Researcher: Which surface of the target does this nanobody cover?

Modeller: It covers a largely helical patch and an adjoining strand on a Gp49-like PF05973 family protein, where acidic side chains lie among tyrosines. All structures and binding outcomes here are computed predictions, not measurements.

Researcher: The target sequence is: MDEQIREIFYSEDYESFYSMLNVRQQEKYDYVEHIIKTQRIVNSKFIKKIEGSEFYEARISVGSDEYRTIVFAINASNFVDCSQVLFLNSFLKKDKKQYKKEVRKAEKLIEKYLED

The starting nanobody is: QVQLVESGGGLVQAGDSLRLSCAASGRTFSDYAIGWFRQALGKEREFVAVIRIGRGTTYYTDSVKGRFTISRDNAKNTVYLQMNSLKPEDTAVYYCARLDDPFVSELFEPEKYDYWGQGTQVTVSS

Numbering runs sequentially along each chain, without an antibody scheme. Would S105D, in the binder's CDR3, change how it binds?

Modeller: Yes, it is predicted to bind far more weakly than the start. S105 hydrogen-bonds to target E27 through both backbone and side chain. Aspartate loses those bonds and puts a negative charge beside the glutamate, which probably repels it.

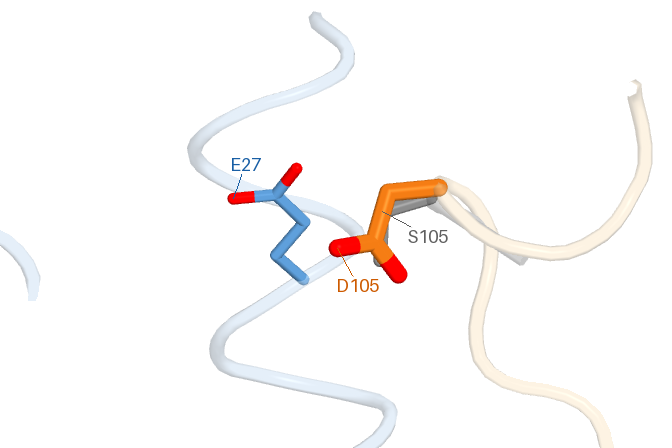
S105D beside target E27, with the old side chain gray, the new one orange and target residues blue. Dashes in these pictures mark polar contacts in a single prediction; only those that persist from model to model count as bonds in the text.

Researcher: What does Y59Q, in CDR2, do to target engagement?

Modeller: Predicted engagement is far weaker than at the start. Y59 hydrogen-bonds to target Q26, while the glutamine design has no reliable placement. Glutamine can also form hydrogen bonds, so the ring's reach or rigidity may matter.

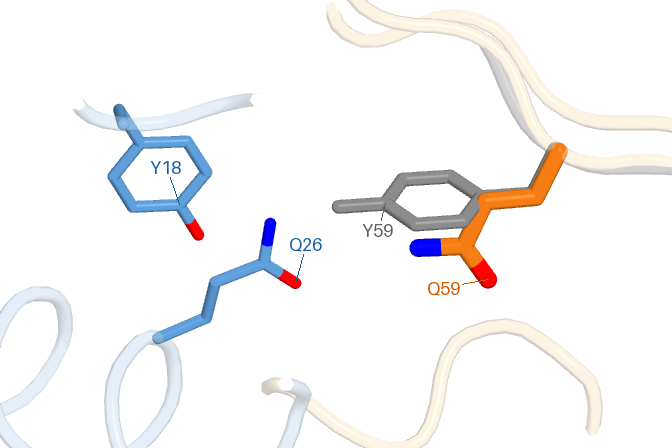
Y59Q laid onto the earlier design's pose, with target Y18 and Q26.

Researcher: If F108Y is made in CDR3, does binding suffer?

Modeller: Yes, modelled binding falls far below that of the start. F108 has no stable contact with the target, yet adding a hydroxyl leaves the binding pose uncertain. The contacts don't explain this.

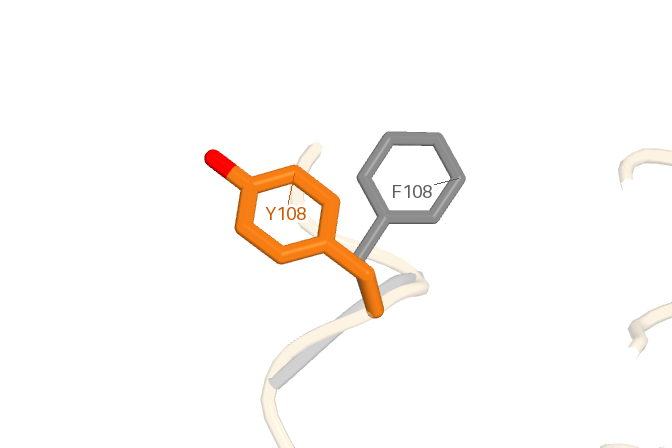
F108Y laid onto the earlier design's pose, with no target residue close enough to draw.

Researcher: Is V104D, also in CDR3, a better binder, a worse one or equivalent?

Modeller: A far worse predicted binder than the start. V104 rests against target V23, Q26 and E27, and its backbone hydrogen-bonds to target D30. Aspartate yields no trustworthy pose, plausibly because it replaces nonpolar packing with a negative charge among acids.

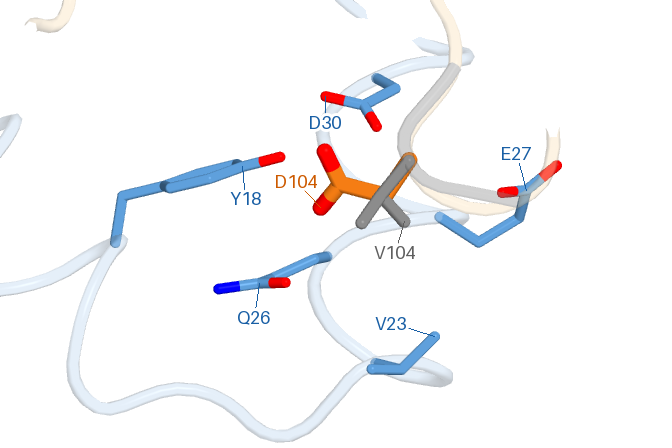
V104D laid onto the earlier design's pose, with target Y18, V23, Q26, E27 and D30.

Researcher: Would R55S, in CDR2, bind any differently from the start?

Modeller: Yes, far more weakly, by prediction. R55 lies against target Y10, E15 and Y18 and forms salt bridges with E15 and E33. Serine, short and uncharged, only grazes that surface and makes no bridges. The binder's F29 and S30 also lose contacts.

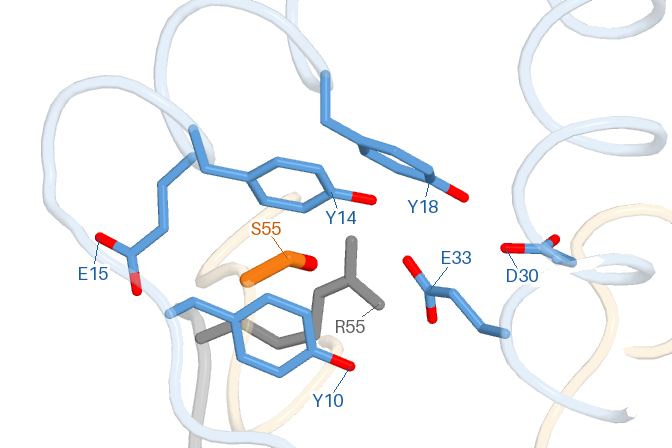
R55S with target Y10, Y14, E15, Y18, D30 and E33.

Researcher: Predict the consequence of S105H for engagement.

Modeller: Expected engagement is weaker than at the start. Histidine keeps serine's hydrogen bonds to target E27 and adds packing against it, so the contacts don't account for the drop. The larger ring may fit less comfortably.

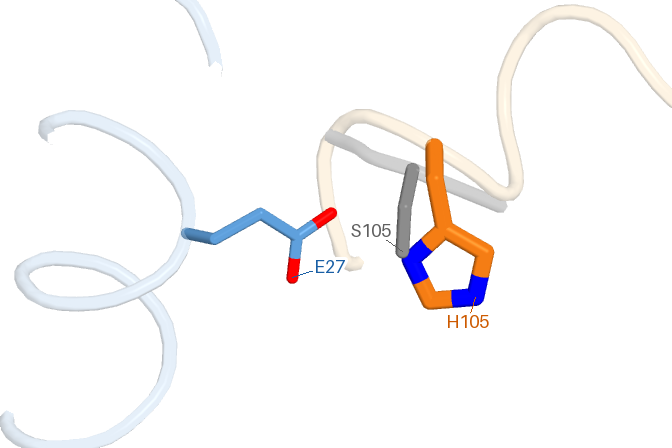
S105H beside target E27.

Researcher: Would binding suffer with V104T?

Modeller: Yes, predicted binding is far weaker than at the start, and no dependable pose emerges. Threonine resembles valine in shape but swaps a methyl for a hydroxyl. Together with the aspartate result, this suggests that the spot against target V23, Q26 and E27 prefers a nonpolar side chain.

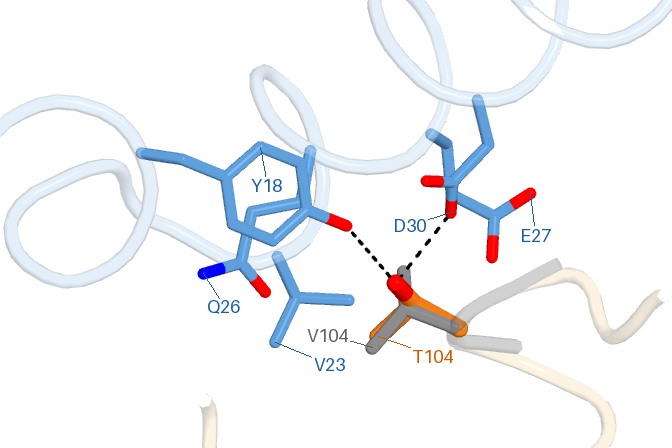
V104T with target Y18, V23, Q26, E27 and D30.

Researcher: How does D101N, in CDR3, compare: better, worse or equivalent?

Modeller: It is a better predicted binder and becomes the best design so far. D101 touches and hydrogen-bonds to target H34 and forms a salt bridge with target K37. Asparagine instead hydrogen-bonds to target Q4 and K37 and leans on that lysine. Its amide can both donate and accept hydrogen bonds, which may suit these partners.

Other contacts rearrange too. Binder S30 and T57 gain packing against target F9 and Y18 respectively, while binder R55 loses its bridge to target E15 and gains a hydrogen bond to target Y10.

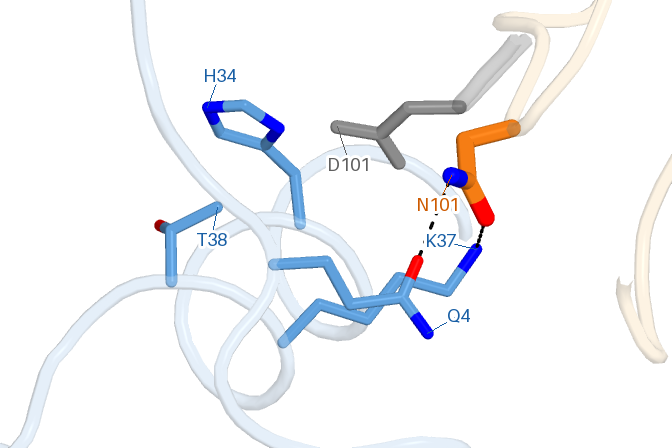
D101N with target Q4, H34, K37 and T38.

Researcher: With that mutation carried forward, would N101P change binding?

Modeller: Yes, modelled binding becomes far weaker. Proline loses the hydrogen bonds to target Q4 and K37 and only brushes target H34, while binder F103 loses contact with target Y31. Both the missing polar group and the constrained backbone may contribute, and N101 stays.

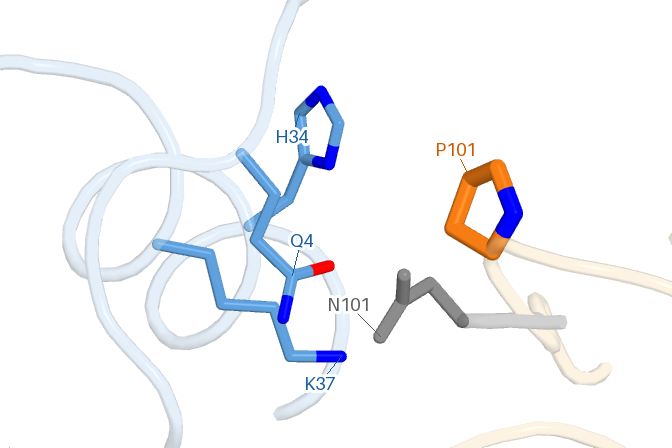
N101P with target Q4, H34 and K37.

Researcher: What is the consequence of T57L, in CDR2, for engagement?

Modeller: Predicted engagement is weaker than for the best design so far. T57 sits against target Y18 and S19, whereas leucine keeps only Y18. Binder R55 regains its bridge to target E15 but loses its bonds to target Y10 and D30, so the extra bulk may be displacing a neighbor.

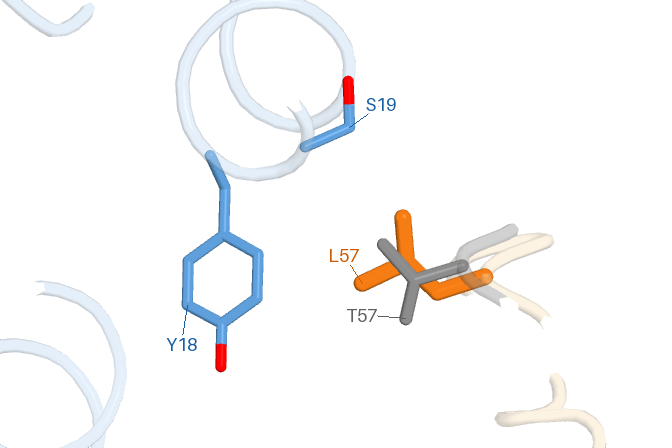
T57L with target Y18 and S19.

Researcher: If P102R is made in CDR3, does binding suffer?

Modeller: Yes, computed binding drops far below that of the D101N design. P102 only skims target D30, and arginine finds no lasting partner. Binder F29 and S30 also lose contacts with target Q4 and E7. Proline may serve mainly to hold the loop's shape.

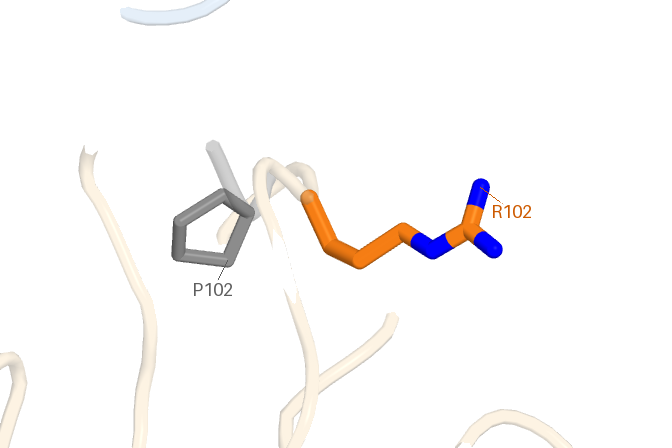
P102R, with no target residue close enough to draw.

Researcher: Evaluate F29D, in CDR1: better, worse or equivalent?

Modeller: A worse predicted binder than the best design so far. F29 lies against target Q4, while aspartate makes no consistent contact. The short, charged side chain probably cannot replace the ring's packing surface.

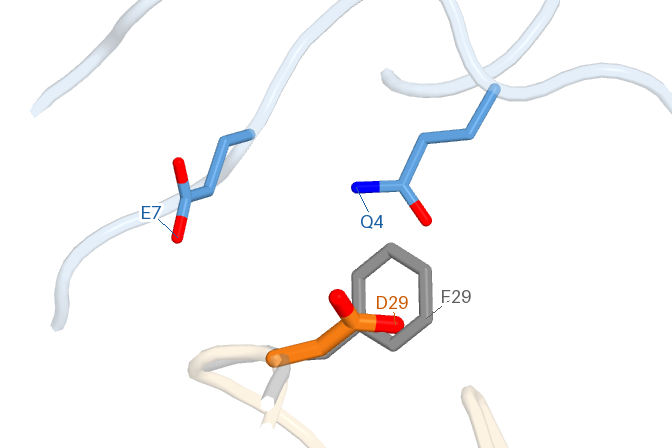
F29D with target Q4 and E7.

Researcher: Would F103T, in CDR3, bind differently from the best design so far?

Modeller: Yes, it is expected to bind far more weakly. F103 spreads across target E27, D30, Y31 and H34, while threonine scarcely reaches D30. Some CDR1 and CDR2 contacts go too. The broad ring appears to anchor the loop on this helix.

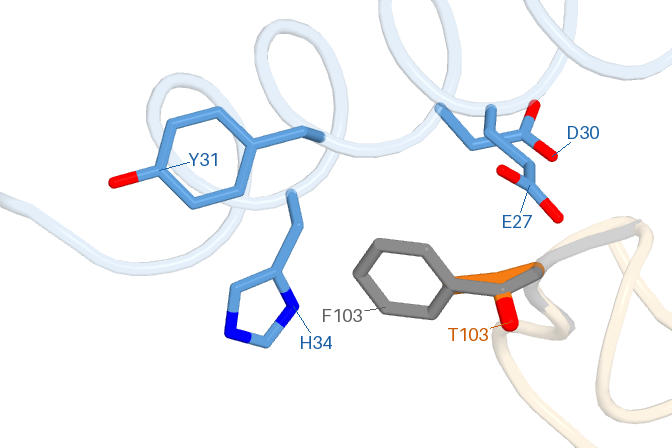
F103T with target E27, D30, Y31 and H34.

Researcher: Predict what R55K does to engagement.

Modeller: Predicted engagement is stronger, so R55K joins D101N in the best design so far. Lysine keeps arginine's packing against target Y10, Y14 and Y18 and its salt bridge to target E33, but gives up the hydrogen bond to Y10 and a bridge to target D30. Given the serine result, a long, positive side chain seems to suit this aromatic, acidic site. The contacts don't explain lysine's advantage over arginine.

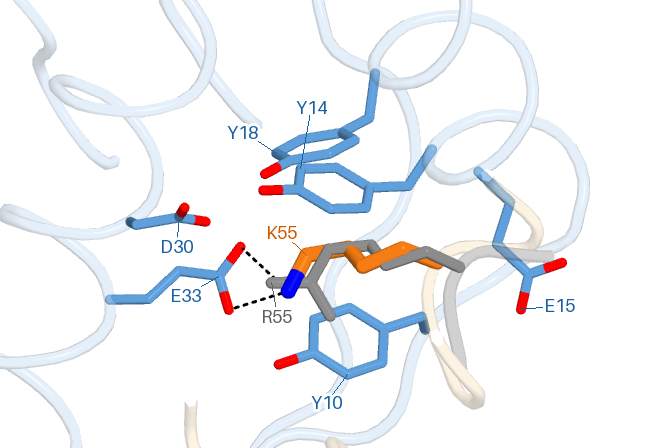
R55K with target Y10, Y14, E15, Y18, D30 and E33.

Researcher: If S105I is added to that design, does binding suffer?

Modeller: Yes, predicted binding suffers greatly. Isoleucine loses serine's hydrogen bonds to target E27 and holds no stable contact. The pose shifts, with binder K55 coming off target Y10 and binder F103 off target E27. A bulky, nonpolar side chain seems a poor partner for that glutamate.

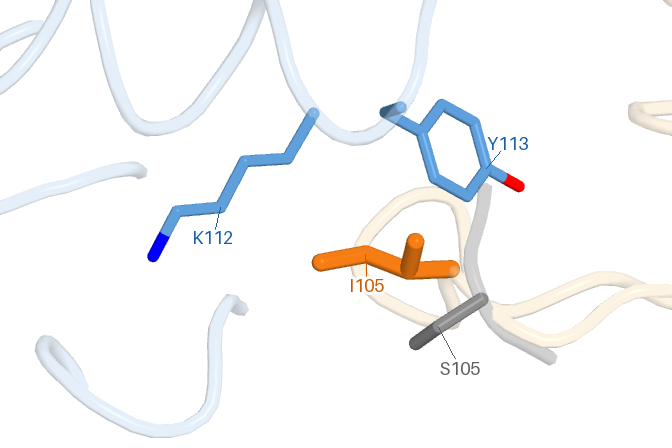
S105I with the old binder laid onto the new pose, showing target K112 and Y113.

Researcher: Which design is best overall?

Modeller: D101N+R55K, which is predicted to bind far better than the start. Its sequence is: QVQLVESGGGLVQAGDSLRLSCAASGRTFSDYAIGWFRQALGKEREFVAVIRIGKGTTYYTDSVKGRFTISRDNAKNTVYLQMNSLKPEDTAVYYCARLDNPFVSELFEPEKYDYWGQGTQVTVSS

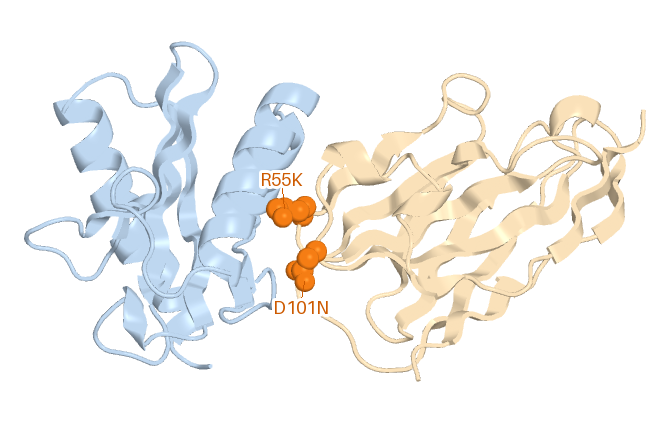
The whole final complex, with the target pale blue, the binder pale orange and the side chains of D101N+R55K as orange spheres.

Researcher: What does this target want from a binder?

Modeller: In CDR3, the predictions favor a neutral amide at 101 for target Q4 and K37, a broad aromatic ring at 103 and a nonpolar valine at 104 against the helix, and a small hydrogen-bond donor at 105 for target E27.

In CDR2, they favor a long, positive side chain at 55, preferably lysine, between the target's tyrosines and E33, along with threonine at 57 and tyrosine at 59. In CDR1, they favor keeping phenylalanine at 29. Binder S30, D31 and R52 also make polar contacts, including with target E7, K37 and D30 respectively, though no mutation tests them.

The predictions argue against acids at binder positions 29, 104 and 105, a hydroxyl at 104, extra bulk at 57 or 105, small side chains at 55 or 103, and proline at 101. They also favor keeping the binder's P102 and F108, even though these make little or no contact with the target.